How does a helical binder fit a surface where small nonpolar patches lie among charged side chains and exposed backbone? Covering the patches can be favorable, but polar groups stripped of water need new partners. This site on nicotinate-nucleotide adenylyltransferase from Xanthomonas poses that problem to a 69-residue minibinder. All structures and outcomes here come from computation, not measurement.

Target sequence: MPSLDFRFSGSPVPGPRSRTLHLIYGGTFDPIHNGHLAIARAARDAFAVPVRLMPAADPPHRQAPGADARQRCEMLALAIAGEAGLLLDRHELQRALAQPGVASYSIDTVRELRAELGPATSLALLIGADSLVGFNTWRDWRGLLDAVHLVVADRADSGWERALPAELAQALAGRWAASP

Starting binder: MSRRRKERNENGLTYEEVLRIELDDVLEYQTELYKKLRKVDKDSEEYRRLMEEFRQADERYEELLEELR

Predicted structure:
Amino acid sequence: MPSLDFRFSGSPVPGPRSRTLHLIYGGTFDPIHNGHLAIARAARDAFAVPVRLMPAADPPHRQAPGADARQRCEMLALAIAGEAGLLLDRHELQRALAQPGVASYSIDTVRELRAELGPATSLALLIGADSLVGFNTWRDWRGLLDAVHLVVADRADSGWERALPAELAQALAGRWAASP
Amino acid sequence: MSRRRKERNENGLTYEEVLRIELDDVLEYQTELYKKLRKVDKDSEEYRRLMEEFRQADERYEELLEELR
């Protein structure tokens, strides 16, 4: 099986003290499967920090036949039960329940987490390389690049860098780093 | 609007600043617990004890986030 590599975007955040990385793995997880778990475990081990898997809320007019957000959270909780360093984060589900009918965007989640965590904690968003290819379609994606470190899971033999849209490749140029 | 969120304690910190300091400490502690758990036999009493500490730390983390929300 191909090995996983991780690329880290953004400038290192200088801190007055050693700070743990708050690593969020966002996704639909419909349902959680071994590919998701492989990415989460590899990132946990590579950075030696817990990974918080955060299932996405349902879109406002969800019509898909798959599991709803509550069901996806329950399946995720079972899949990671008792596994050290993998945690469930219900942030987007809880927000959707408190604000019915409001669309959920990653930029909102990141800004809320930053406000809660304060300025000193390093915040990173783990995504697969296939998700990065479309990242410039995300709401306020340039703001996201300024607000979090991106951690990109990449299969060693993928050609994802050549698939990046030009504006995204330009925005990422000079941001890649070996670690947080 | 709660006035206690604006009051400063004897160290010059607001309520929210105290919560954020504790939150940072809990996150660091949880990471250190994970680093220990990686090295311990999953069938051992030590593993069970460390996992319970990890769970309790996560519970405290959630409590702190709820207060900061």

The binder presents two helices. On the first, R20 hydrogen-bonds to target backbone, while Y34 lies against target R44, A48, V49, P50, A84 and G85. On the second, F54 covers target P50 and L87, and D58 and Y61 meet target R52. Each candidate is made from, and compared with, the best design so far.

## Positions 27, 37 and 54

What do L27H, L37N and F54L do together?

They are predicted to diminish binding greatly. Binder H27 gains hydrogen bonds to target T20, R52 and the L21 backbone, but N37 only grazes target A84, and L54 leaves target P50 and L87 for A84. Binder D58 also loses its salt bridge. The new polar bonds apparently cannot repay these losses.

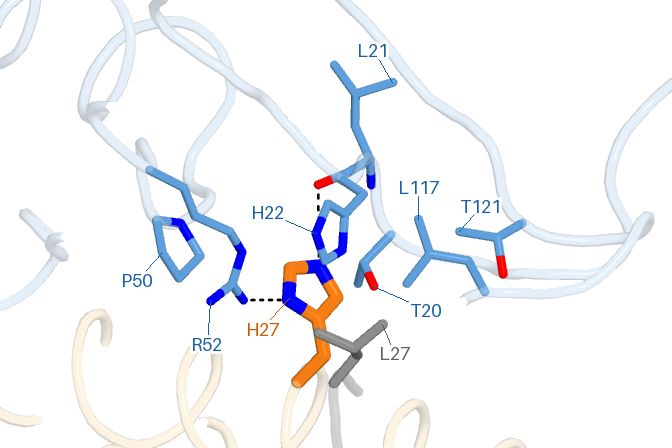
L27H near target T20, L21, H22 and R52, with the old side chain gray, the new one orange and target residues blue. Throughout, dashed lines are the polar contacts of just the one model drawn; the text goes by what most predictions agree on, which may be fewer bonds.

## Positions 24 and 61

How does a candidate with D24E and Y61W fare?

Predicted binding is improved, and both substitutions carry forward. Binder W61 gives up tyrosine's hydrogen bond to target H22 but stays against H22 and R52 and adds L117. The salt bridges from binder positions 24 and 58 to target R19 and R52 disappear. The broader ring may compensate, though neither substitution is tested alone.

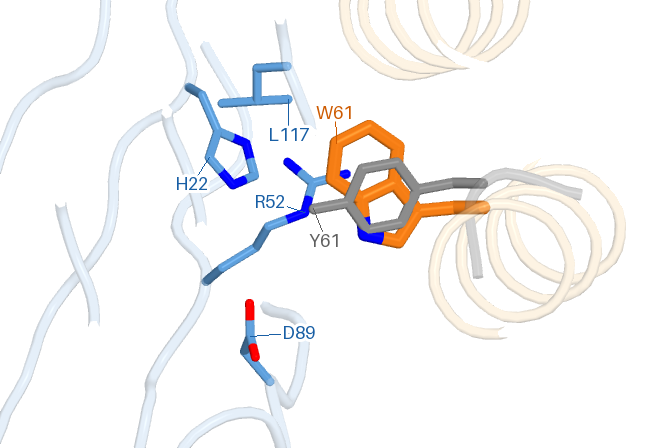
Y61W with target H22, R52, D89 and L117.

## Positions 27, 28 and 65

What follows from L27F, E28R and L65F?

Predicted affinity is much lower, with no reliable placement of the binder. Previously, binder L27 rests on target T20 and H22, E28 skims target T20, and L65 meets target E116. Bulkier rings or the reversed charge could be responsible.

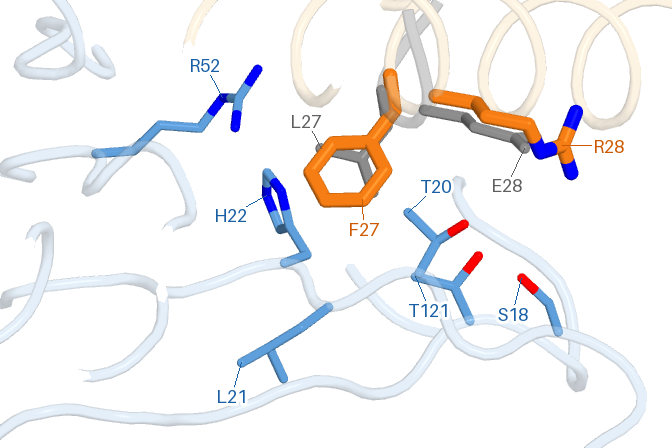
L27F and E28R overlaid on the earlier pose, near target S18, T20 and H22.

## Positions 37 and 62

What is the effect of L37E with E62R?

The candidate comes out far behind in the prediction, its bound arrangement uncertain. Binder L37 ordinarily covers target A84, whose methyl group offers a carboxylate no partner. That mismatch is plausible, but E62R also reverses a charge at the fringe, beside target L88.

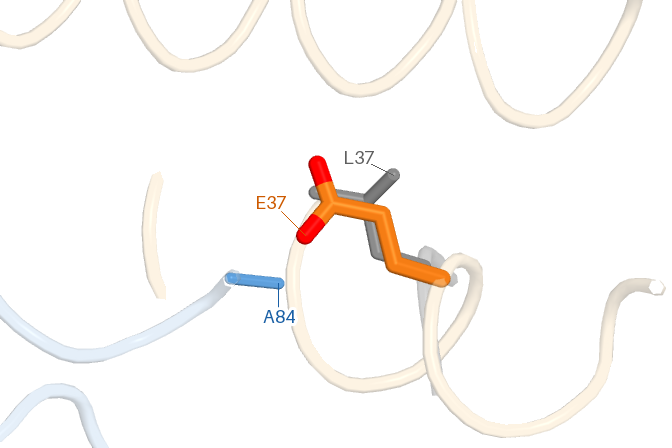
L37E beside target A84.

## Positions 37, 38 and 54

What if L37E comes with R38V and F54L?

Predicted binding is sharply reduced, and no dependable complex emerges. Besides charging the position next to target A84, the candidate removes the arginine that bonds to the backbone of target D45 and the ring over target P50 and L87. Any of these could matter.

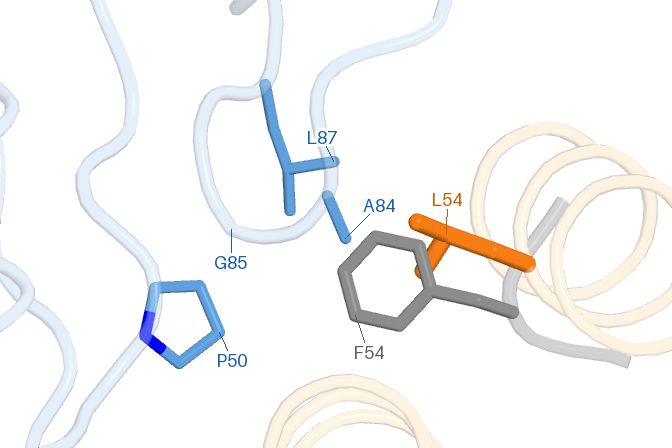
F54L with target P50, A84, G85 and L87.

## Positions 34 and 68

How do Y34M and L68I affect the design?

They are predicted to diminish binding substantially. Binder M34 keeps much of tyrosine's packing but loses target A84 and the hydrogen bonds to target R44 and D45. Binder T31 and L37 lose packing too, and I68 retains little contact with target E116. A flexible chain may support this patch less well than a ring.

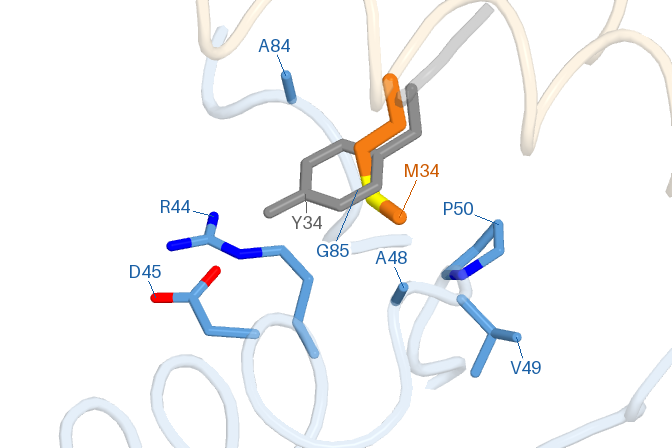
Y34M among target R44, D45, A48, V49 and A84.

## Positions 54 and 69

Where do F54I and R69L leave the candidate?

It falls far behind in the prediction and cannot be placed with confidence. Branched isoleucine may fit target P50 and L87 less well than a flat ring. Leucine at the binder's tail cannot reproduce arginine's hydrogen bonds to target H91 and Q94 or its salt bridge to target E116.

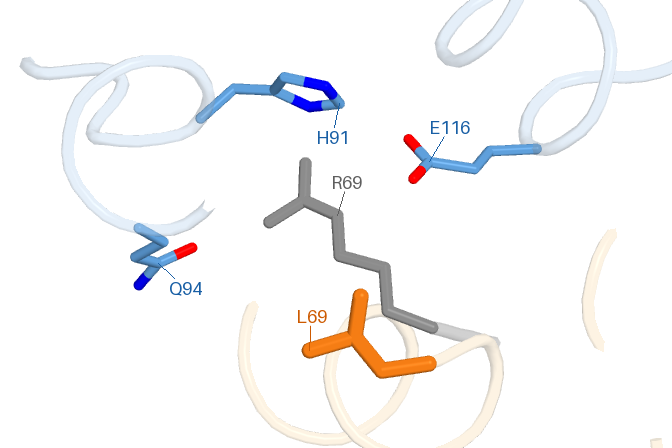
R69L overlaid on the earlier pose, with target H91, Q94 and E116.

## Positions 20 and 48

What happens with R20Q and R48K?

Predicted affinity is higher, and both join the best design so far. Binder R20 by now only leans on target E116, whereas Q20 hydrogen-bonds to the backbone of target A115 and E116 and nestles against E116, L117 and G118. An amide suits the exposed backbone at a helix end. Binder position 48 makes no lasting contact either way, so Q20 is the likelier contributor, though it is not isolated.

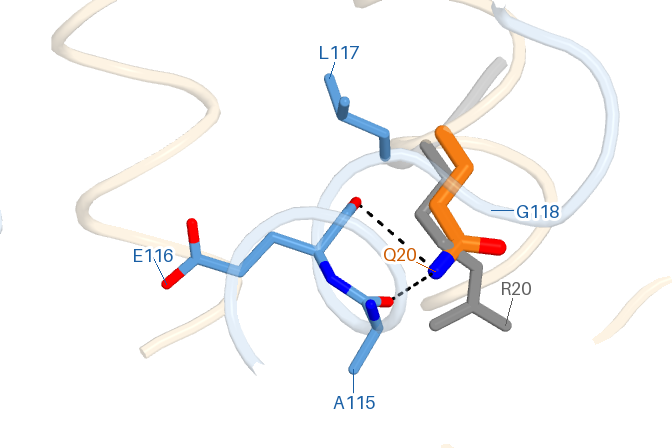
R20Q with target A115, E116, L117 and G118.

## Positions 20 and 65

What do Q20V and L65E bring?

Predicted binding is greatly reduced. Binder V20 touches target L117 but has no polar side chain to bond with the backbone. Binder E65 replaces packing against target E116 with a negative charge close to target D89 and E116, where repulsion is likely.

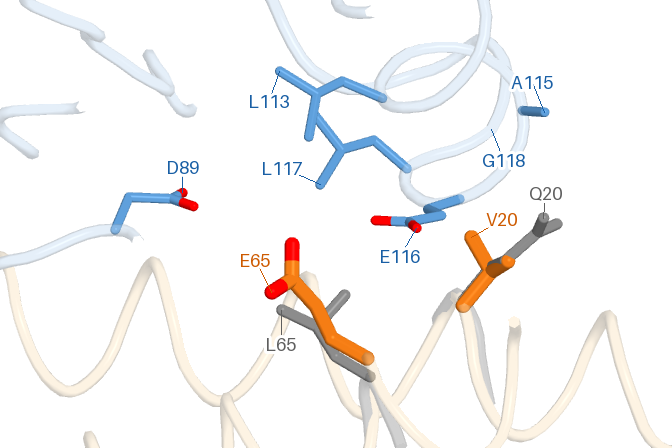
Q20V and L65E near target D89, A115, E116 and L117.

## Positions 27 and 30

How does L27F fare alongside Q30A?

Predicted affinity is far lower. Binder F27 adds target L21 to its contacts, but A30 cannot hydrogen-bond to target R52. Neighbors rearrange: binder W61 loses target H22, while binder E24 gains a hydrogen bond to it. Crowding by the ring or the loss of side-chain length at position 30 may explain the result.

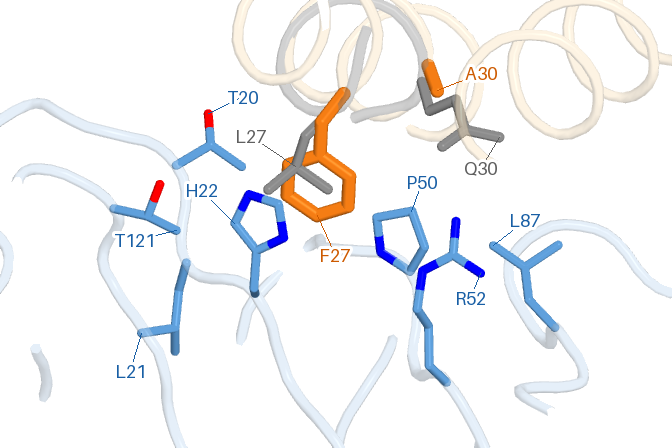
L27F and Q30A with target T20, L21, H22 and R52.

## Positions 58 and 68

What comes of D58L and L68N?

This candidate comes out behind in the prediction. The binder sits differently, with position 58 against target A79 instead of L87, and N68 lacks even leucine's light touch on target E116. With the whole arrangement shifted, local contacts cannot identify the cause.

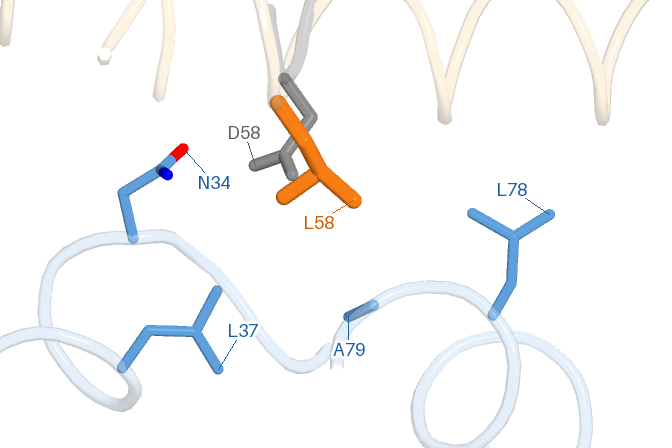
D58L with the old binder overlaid on the new pose, near target residues N34, L37, L78 and A79.

## Positions 37, 47 and 62

How does the design respond to L37M, Y47F and E62Y?

Predicted binding is strongly reduced, leaving no trustworthy pose. Beforehand, binder L37 rests on target A84, Y47 brushes target G82 and A84, and E62 just reaches target L88. These modest contacts do not explain so large an effect.

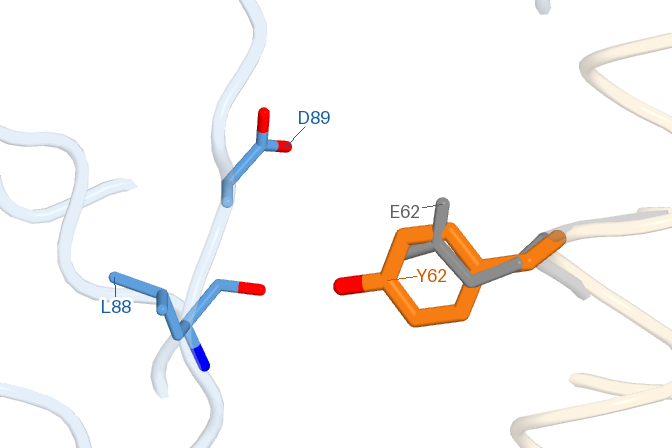
E62Y overlaid on the earlier pose, beside target L88 and D89.

## Positions 20, 58 and 61

What results from Q20Y, D58R and W61Y?

The set is predicted to diminish binding severely, and the binder's placement is unresolved. Q20Y removes the amide that bonds to target backbone, while D58R puts a positive charge where target R52 could repel it. W61Y restores the starting residue in place of the ring that reaches target L117.

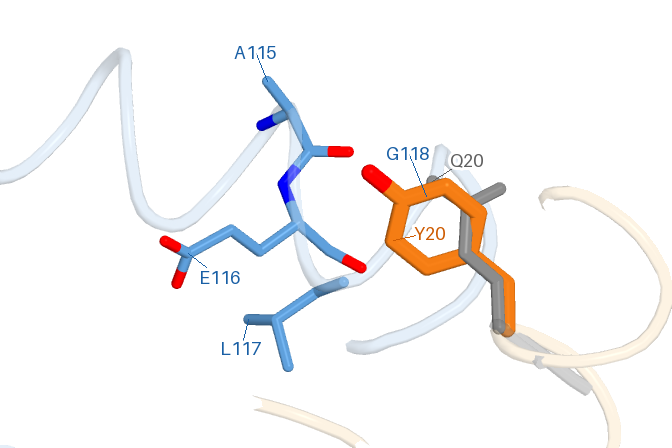
Q20Y overlaid on the earlier pose, with target A115 through G118.

## Positions 27, 34 and 37

What about L27P, Y34V and L37F?

Predicted affinity is much lower, without a credible bound structure. Proline, at the position facing target T20 and H22, lacks a backbone hydrogen-bond donor and may distort the first helix. Binder V34 probably cannot span target R44 to G85, and F37 adds bulk beside target A84.

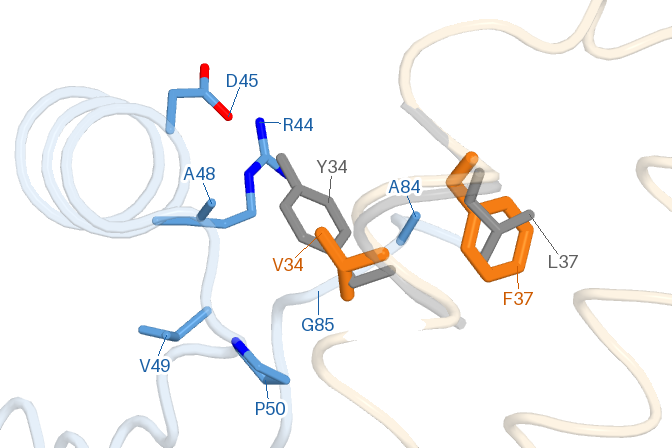
Y34V and L37F overlaid on the earlier pose, near target R44, A48, A84 and G85.

## Positions 34 and 58

How do Y34D and D58Q play out?

They put the candidate far behind in the prediction, with no settled placement. Binder D34 offers a short, charged group where a ring covers target A48, A84 and G85, and burying it is probably costly. The effect of D58Q, beside target L87, cannot be separated.

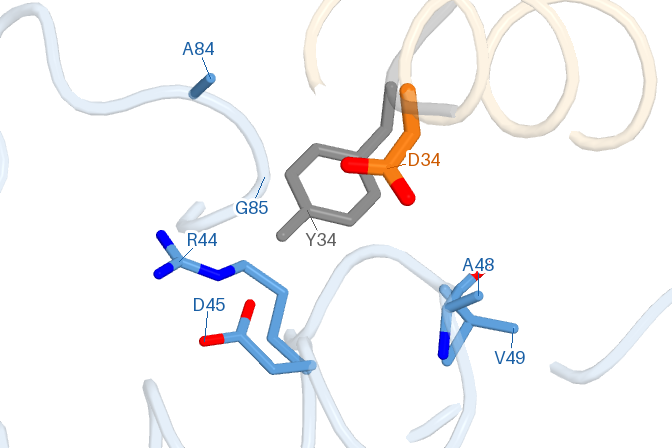
Y34D overlaid on the earlier pose, among target R44, D45, A48 and A84.

## Positions 30, 34 and 61

What is the combined effect of Q30M, Y34W and W61Y?

They are predicted to boost binding, and all are kept. Binder W34 loses the hydrogen bonds to target R44 and D45 but extends its packing to target V49, suggesting that aromatic coverage matters more than the hydroxyl. Binder M30 trades a hydrogen bond to target R52 for glancing contacts. Binder Y61 again bonds to target H22, and binder E62 gains a salt bridge to target R52. No single substitution can claim the gain.

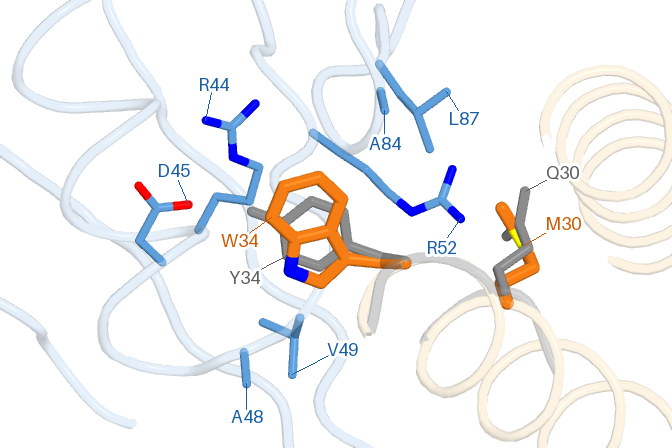
Y34W and Q30M with target R44, V49, R52, A84 and L87.

## What the target asks of a binder

That last candidate is the best overall, far ahead of the start in the prediction. It carries R20Q, D24E, Q30M, Y34W and R48K.

Final binder: MSRRRKERNENGLTYEEVLQIELEDVLEYMTELWKKLRKVDKDSEEYKRLMEEFRQADERYEELLEELR

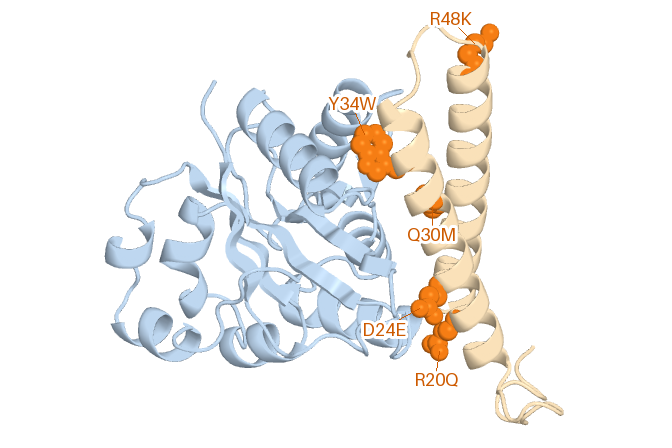
The final complex, target pale blue and binder pale orange, with side chains that differ from the start as orange spheres.

Because substitutions come in groups, preferences at single positions are inferences. The predictions favor a large aromatic residue at binder position 34 over target R44, A48, V49, A84 and G85, and phenylalanine at 54 over target P50 and L87. They favor leucine at 27, against the target strand from T20 to H22, and at 37, against target A84.

Around this packing, they favor matched polar groups: glutamine at binder position 20 for the backbone of target A115 and E116, acids at 58 and 62 for target R52, and arginines at 38 and 69 for target D45 and E116. Either tyrosine or tryptophan serves at 61, against target H22 and R52.

The predictions disfavor candidates that remove the binder's rings at 34 or 54, replace its leucines at 27 or 37, or set like charges together, such as an acid at 65 beside target D89 and E116.